Design review of a minibinder against an NmrA-like protein

An arginine stands at the start of a helix in this site, offering a long aliphatic stem and a charged tip able to donate hydrogen bonds. It belongs to the target, an NmrA-like family protein from Actinomycetes, for which a 63-residue minibinder was varied by script.

Target sequence: MTLRVPAGDGRISLVSREDAGRCLAILATSAPTGLHHDITGPAALSMDAVADVVTRTSPEPVRYVDVEPRTHVAELANSGADAWWTQAFSTMFASVREQRWDTVSDEVRRITGTAPLSLADVLDSSARV

Starting binder sequence: MSVLMRLFRYFVFPIKISENPKNYKKDILETLKSIISSLDDDDDDDKILKDVLKDFLKSIEKD

All structures and binding effects here were computed, and only experiments could confirm them. Each design was made from, and compared with, the best one so far, called the incumbent. Changes always refer to binder positions.

The first design changed S to P at position 38, for a large predicted gain. The starting binder had no reliable placement on the target, whereas this one settled with its new loop proline against target R17. Proline restricts the backbone and may have steadied the loop. This design became the incumbent.

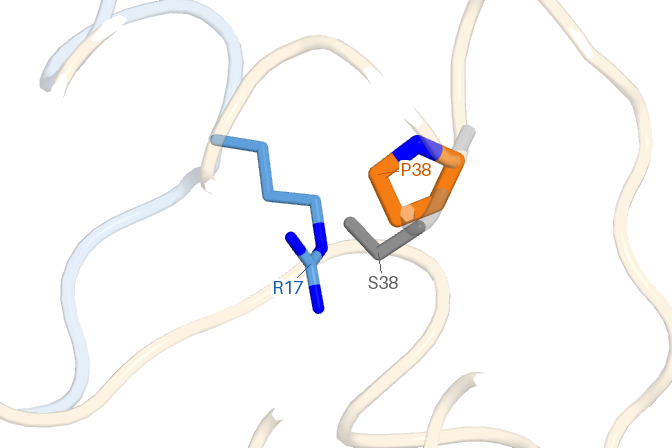
S to P at position 38 near target R17, with the old side chain gray, the new one orange and target residues blue. Only one of the repeated predictions is pictured each time, with dashes for its possible hydrogen bonds; a bond that most other predictions lack is treated as absent in the text.

Changing F to L at position 11 was predicted to be neutral. The smaller loop residue still lay against target L14, V15, S16, L119 and V122, though it no longer reached S118 or L123. An aromatic ring seemed unnecessary in this largely nonpolar patch. The incumbent stayed.

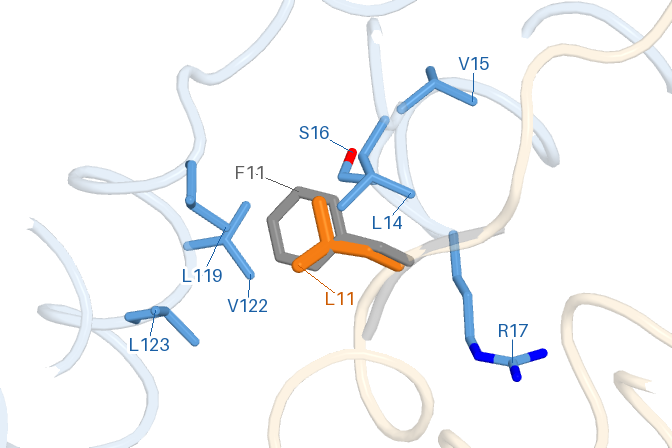
F to L at position 11, with target L14, V15, L119 and V122.

With L to M at position 7, F to G at position 11 and I to L at position 17, the modelled interface deteriorated. Glycine only grazed the patch that phenylalanine had filled. M7, in the binder's first helix, traded target V54 and L119 for L14, while the strand residue L17 lost target L24. Thinner hydrophobic packing was a plausible cause, and none of the changes was kept.

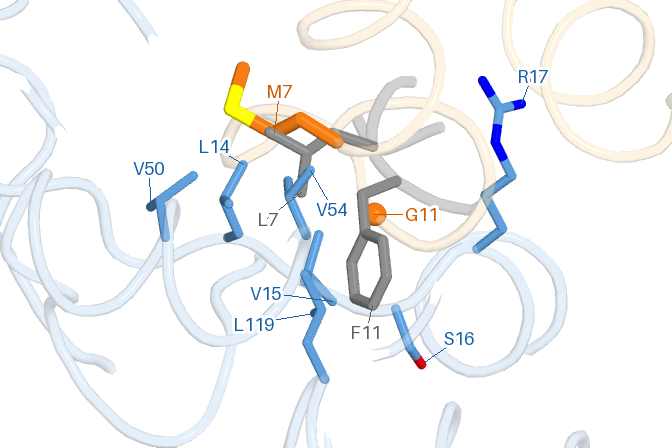
F to G at position 11 and L to M at position 7, with target L14, V50, V54 and L119.

The next design combined K to E at position 16, I to A at position 17 and Y to N at position 24, and the predicted loss was large. E16 put a negative charge beside target D38. A17 kept the backbone bond to target H37 but lost L24, and N24, in the second helix, left target P32. Repulsion and lost packing could both have contributed, and the design was dropped.

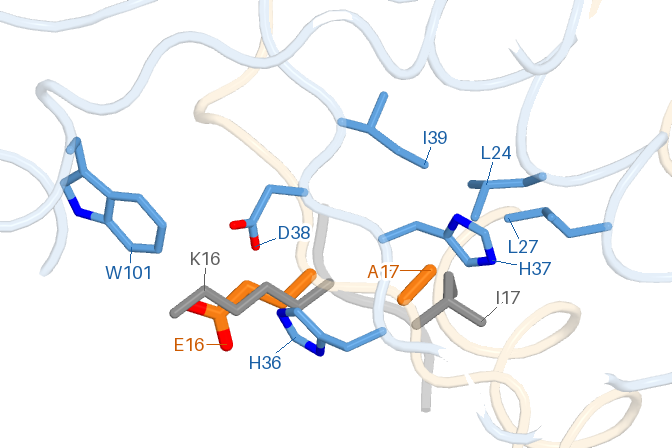
I to A at position 17 and K to E at position 16, with target L24, H36, H37 and D38.

Together, Y to Q at position 10, F to P at position 13 and V to K at position 52 were predicted to be beneficial. In the third helix, where valine had scarcely reached the target, K52 formed a salt bridge with target E18. P13 stayed against target M92 and W101, and Q10 preserved the backbone bond to target R17. The charge pair and a stiffer loop were both reasonable explanations. All three changes entered the incumbent.

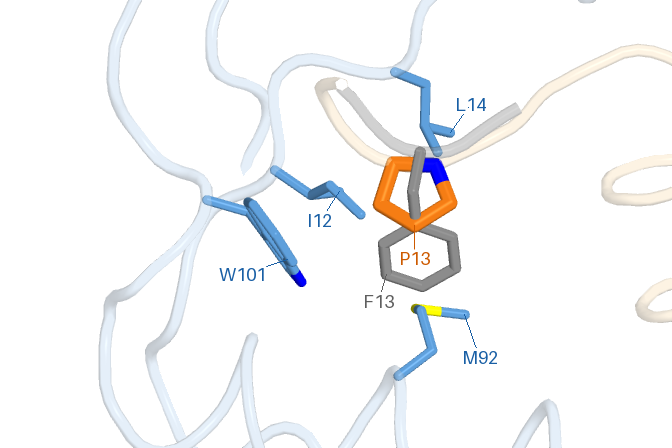
F to P at position 13, with target I12, L14, M92 and W101.

A predicted loss followed M to I at position 1 and I to W at position 15. The tryptophan kept the strand's backbone bond to target I39 and added contact with V15, A20 and L24. However, I1 lost target L76, and binder V3 and L7 lost target V54 and L119. The bulky ring may have shifted the binder, so that local gains cost packing elsewhere. Neither change was retained.

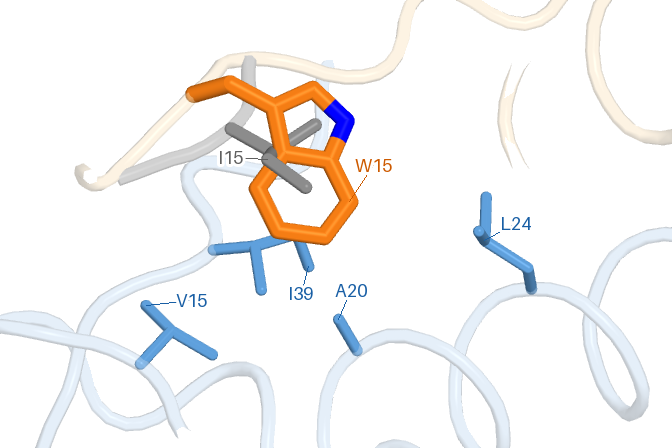
I to W at position 15, with target V15, A20, L24 and I39.

After F to I at position 8, F to W at position 11 and K to Q at position 52, the modelled interface deteriorated sharply. The binder no longer had a dependable pose. F8 had nestled among target L14, F89, M92 and F93, a group well suited to an aromatic ring. Losing that ring, crowding position 11 or removing the charge that paired with target E18 could each have mattered. The incumbent stood.

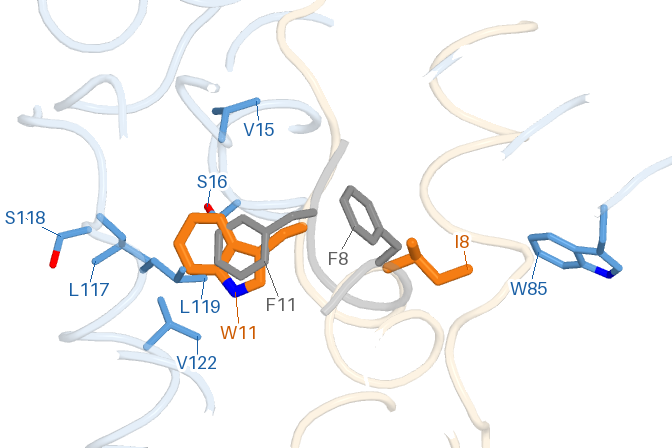
F to W at position 11 and F to I at position 8, with target V15, S16, W85, L119 and V122.

On its own, L to Q at position 39 was predicted to be strongly deleterious, and it was discarded. This loop leucine had rested against target R17, and with glutamine the binder could not be placed with any certainty. That contact hardly explained so large an effect; the leucine may also have supported the binder's own fold.

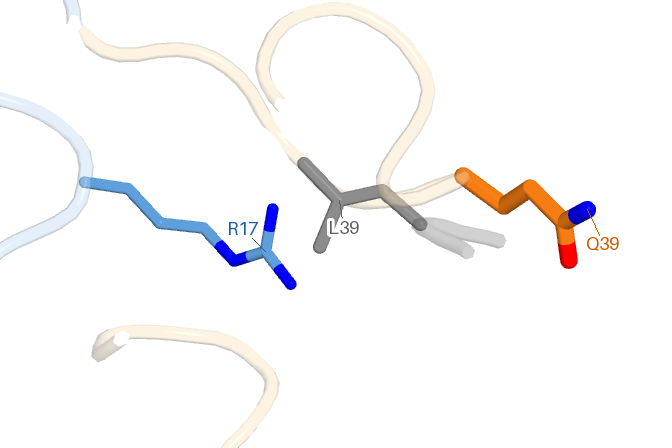
L to Q at position 39, with target R17.

E to Q at position 19 left the modelled interface about as it was. The amide kept the loop's hydrogen bonds to target T33 and H37 and its backbone bond to L35, suggesting that polar bonding mattered more here than charge. The incumbent kept its glutamate.

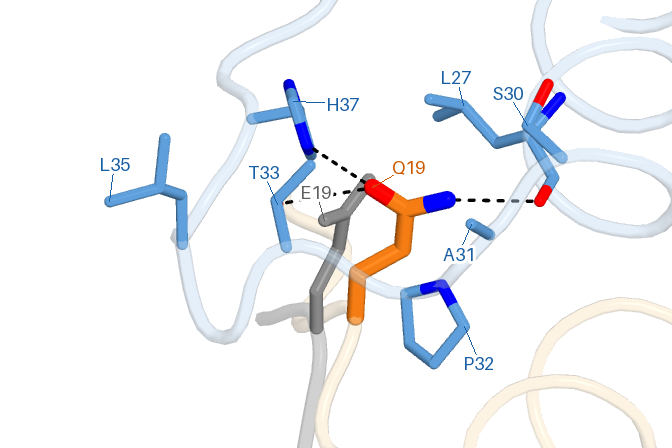
E to Q at position 19, with target P32, T33, L35 and H37.

The modelled interface improved with F to L at position 11, I to L at position 35 and I to V at position 60. L11 covered much the same patch as before, and V60 still met target A25 and A28. L35 kept its backbone bond to target R17 while its side chain moved to A20, and binder L32 gained target G21. Since the change at position 11 had been neutral alone, better seating of the second helix was a possible explanation. All three were carried forward.

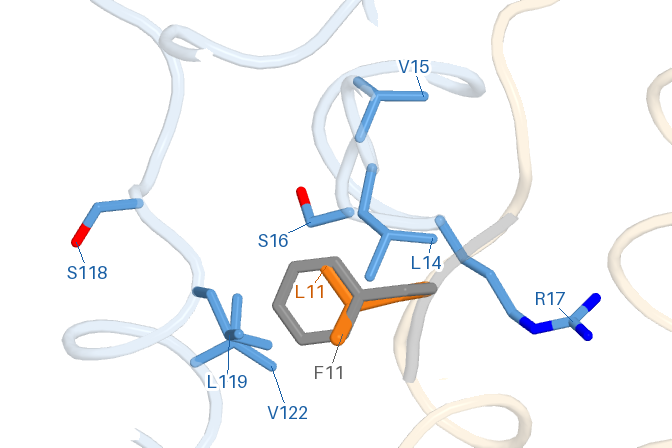
F to L at position 11, with target L14, V15, S16, L119 and V122.

Tried on this incumbent, E to Q at position 19 was again predicted to be neutral. Hydrogen bonds to the backbone of target T33 and G34 disappeared, but those to the T33 and H37 side chains held, which apparently sufficed. Glutamate remained.

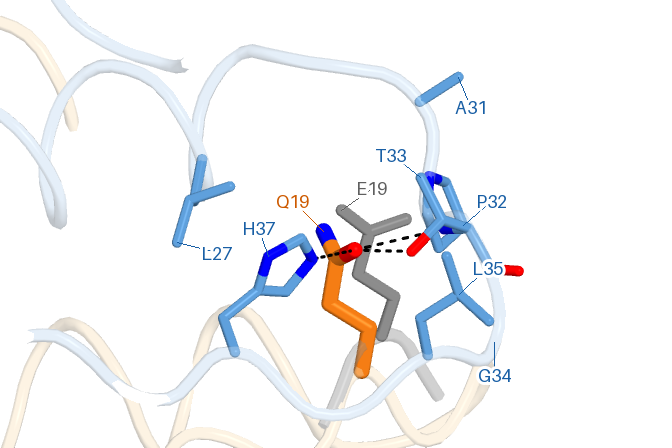
E to Q at position 19, with target T33, G34, L35 and H37.

L to P at position 11 brought a predicted loss and was not adopted. Proline still touched target L14 and L119 but gave up V15, S16 and V122. Its compact ring probably covered too little of the patch, and may also have constrained the loop unfavorably.

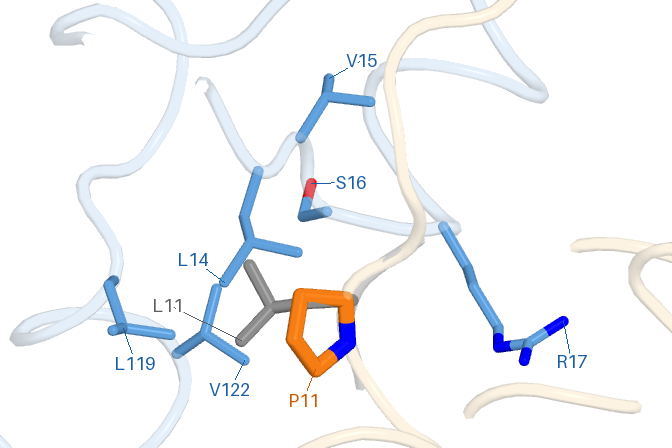
L to P at position 11, with target L14, V15, S16, L119 and V122.

A design with V to I at position 3, L to Y at position 11 and L to S at position 32 gave a large predicted loss. Tyrosine kept the leucine's contacts and added hydrogen bonds to the backbone of target S118 and L119. Yet I3 and binder L7 both left target V54, and S32 lost target G21 and only brushed L24. The new bonds apparently could not offset weaker packing by two helices, and the incumbent was unchanged.

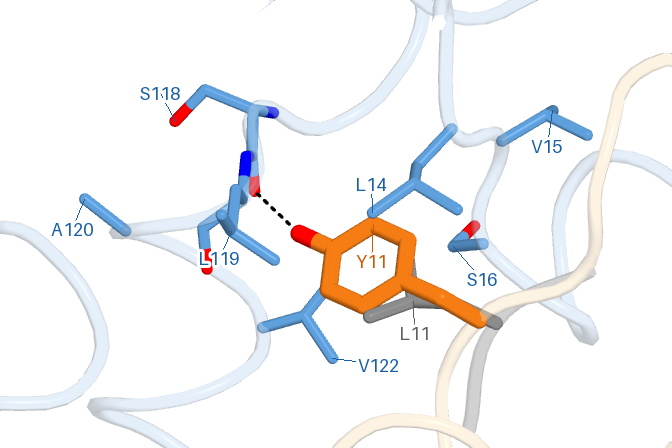
L to Y at position 11, with target L14, S118, L119 and V122.

The combination of P to L at position 13, Y to L at position 24 and F to V at position 56 was predicted to be deleterious. L13 lost target I12, and L24 could not make tyrosine's hydrogen bond to the backbone of target S30. V56 reached only A25, where phenylalanine had spanned target G21, R22 and A25. A broad ring probably suited that shallow helix face better. The design was set aside.

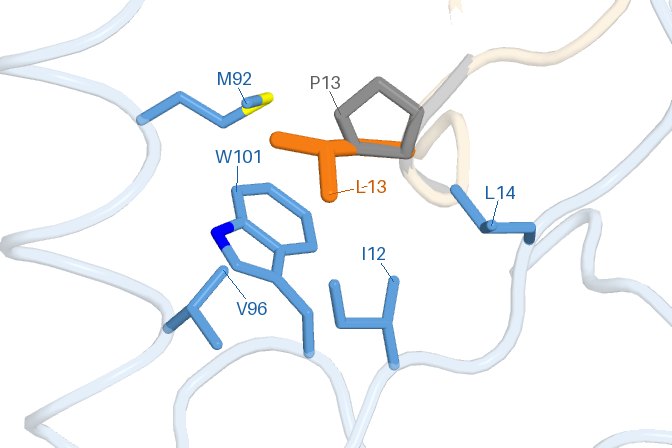
P to L at position 13, with target I12, M92 and W101.

L to N at position 4, L to Q at position 35 and K to F at position 52 made the modelled interface much worse. The polar N4 withdrew from target V5, F89 and F93, and F52 touched target E18 without being able to pair with its charge. Q35 added a hydrogen bond to target R17 but left A20. Again an extra polar bond seemed poor compensation for lost packing, and the incumbent held.

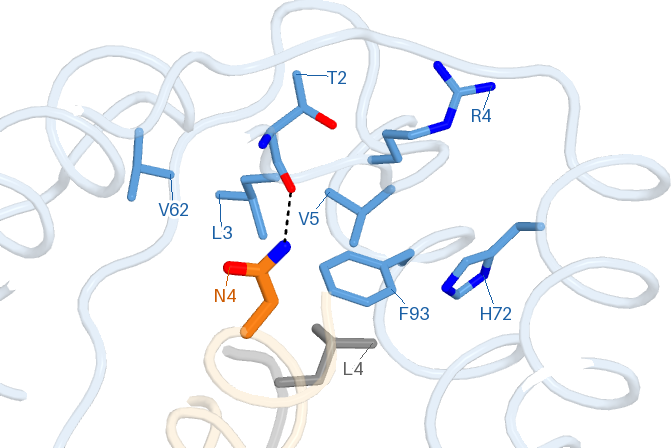
L to N at position 4, with target L3, R4, V5 and F93.

Changing R to Y at position 9, Y to N at position 24 and L to F at position 49 produced a large predicted loss. Y9 preserved the backbone bond to target R17, but neither N24 nor F49 kept any lasting hold on the target. Their predecessors had engaged target S30 and P32, and R17 and E18, respectively, so either loss could have been responsible. Nothing was carried forward.

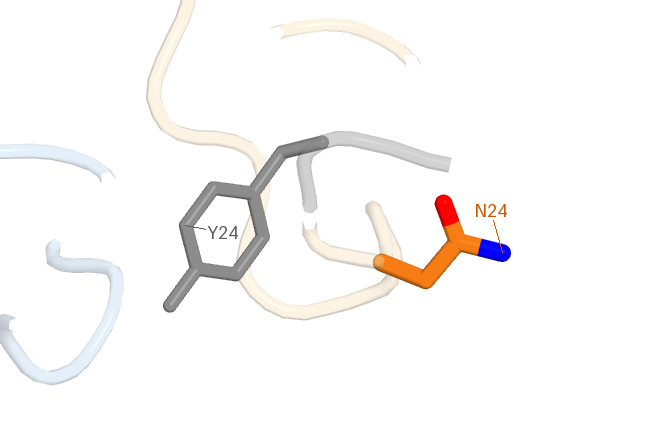
Y to N at position 24, with the old binder laid onto the new pose and no target residue near enough to draw.

R to M at position 9 with K to R at position 25 made no appreciable predicted difference. M9 added contact with target W85, and R25, like the lysine, only skimmed target A28. Position 9 bonded to target R17 through its backbone, which probably explained its tolerance here. The incumbent was retained.

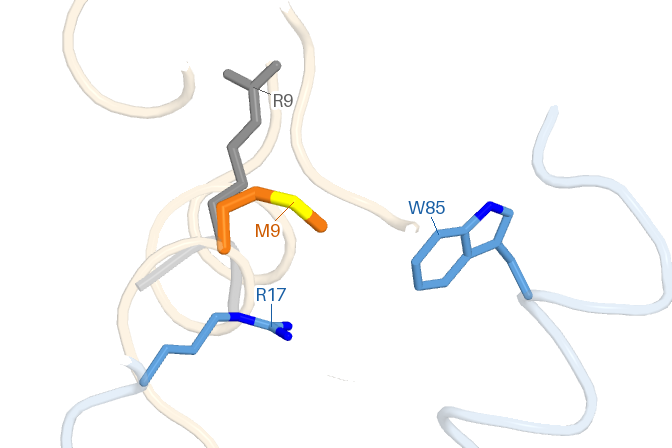
R to M at position 9, with target R17 and W85.

D to P at position 44 and D to A at position 45 yielded a predicted gain. These aspartates in the third helix had made little target contact. P44 now lay against target V129, and A45 against S126 and V129, while binder Q10 and I48 also gained contact there. Removing charge from an acidic stretch may have let the helix approach the target's nonpolar terminal valine. Both changes were kept.

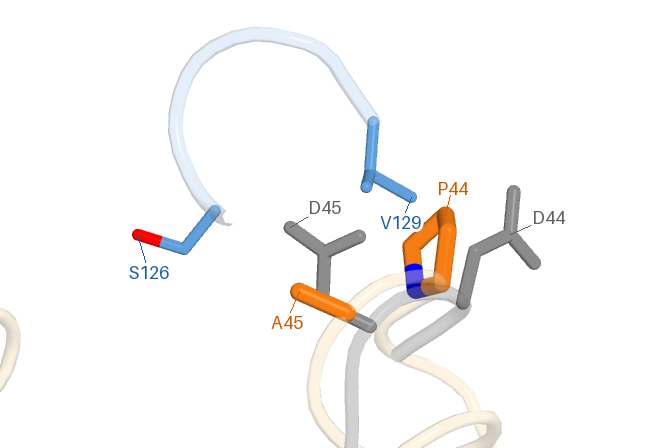
D to A at position 45 and D to P at position 44, with target S126 and V129.

That design was the best overall, with a confidently modelled interface and a large predicted gain over the start. It carried Q10, L11, P13, L35, P38, P44, A45, K52 and V60.

Final binder sequence: MSVLMRLFRQLVPPIKISENPKNYKKDILETLKSLISPLDDDDPADKILKDKLKDFLKSVEKD

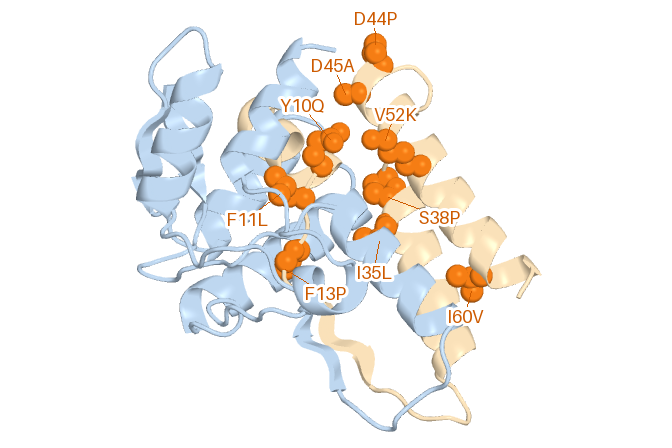
The final complex, with the target pale blue, the binder pale orange and side chains that differ from the start as orange spheres.

The predictions favored a binder that surrounded target R17, with backbone hydrogen bonds from positions 8, 9, 10 and 35 and nonpolar contact from V12, L49 and L53. Proline at 38 and leucine at 39 had the clearest support from single changes, perhaps through the shape of their loop. Position 11 suited leucine or phenylalanine better than proline, and position 19 accepted glutamate or glutamine for hydrogen bonding to target T33 and H37.

On the less certain evidence of combined changes, the models favored hydrophobic residues at 3 and 7 for target V54, and leucine at 4 and phenylalanine at 8 for target F89 and F93. They also favored isoleucines at 15 and 17 on the strand paired with target H37 and I39, leucine at 32, aromatic rings at 24 and 56, lysine at 52 opposite target E18, and small uncharged residues at 44 and 45. They argued against an acid at 16 beside target D38, tryptophan at 11 or 15, and small or polar replacements for the leucines and rings that covered the target's nonpolar surface.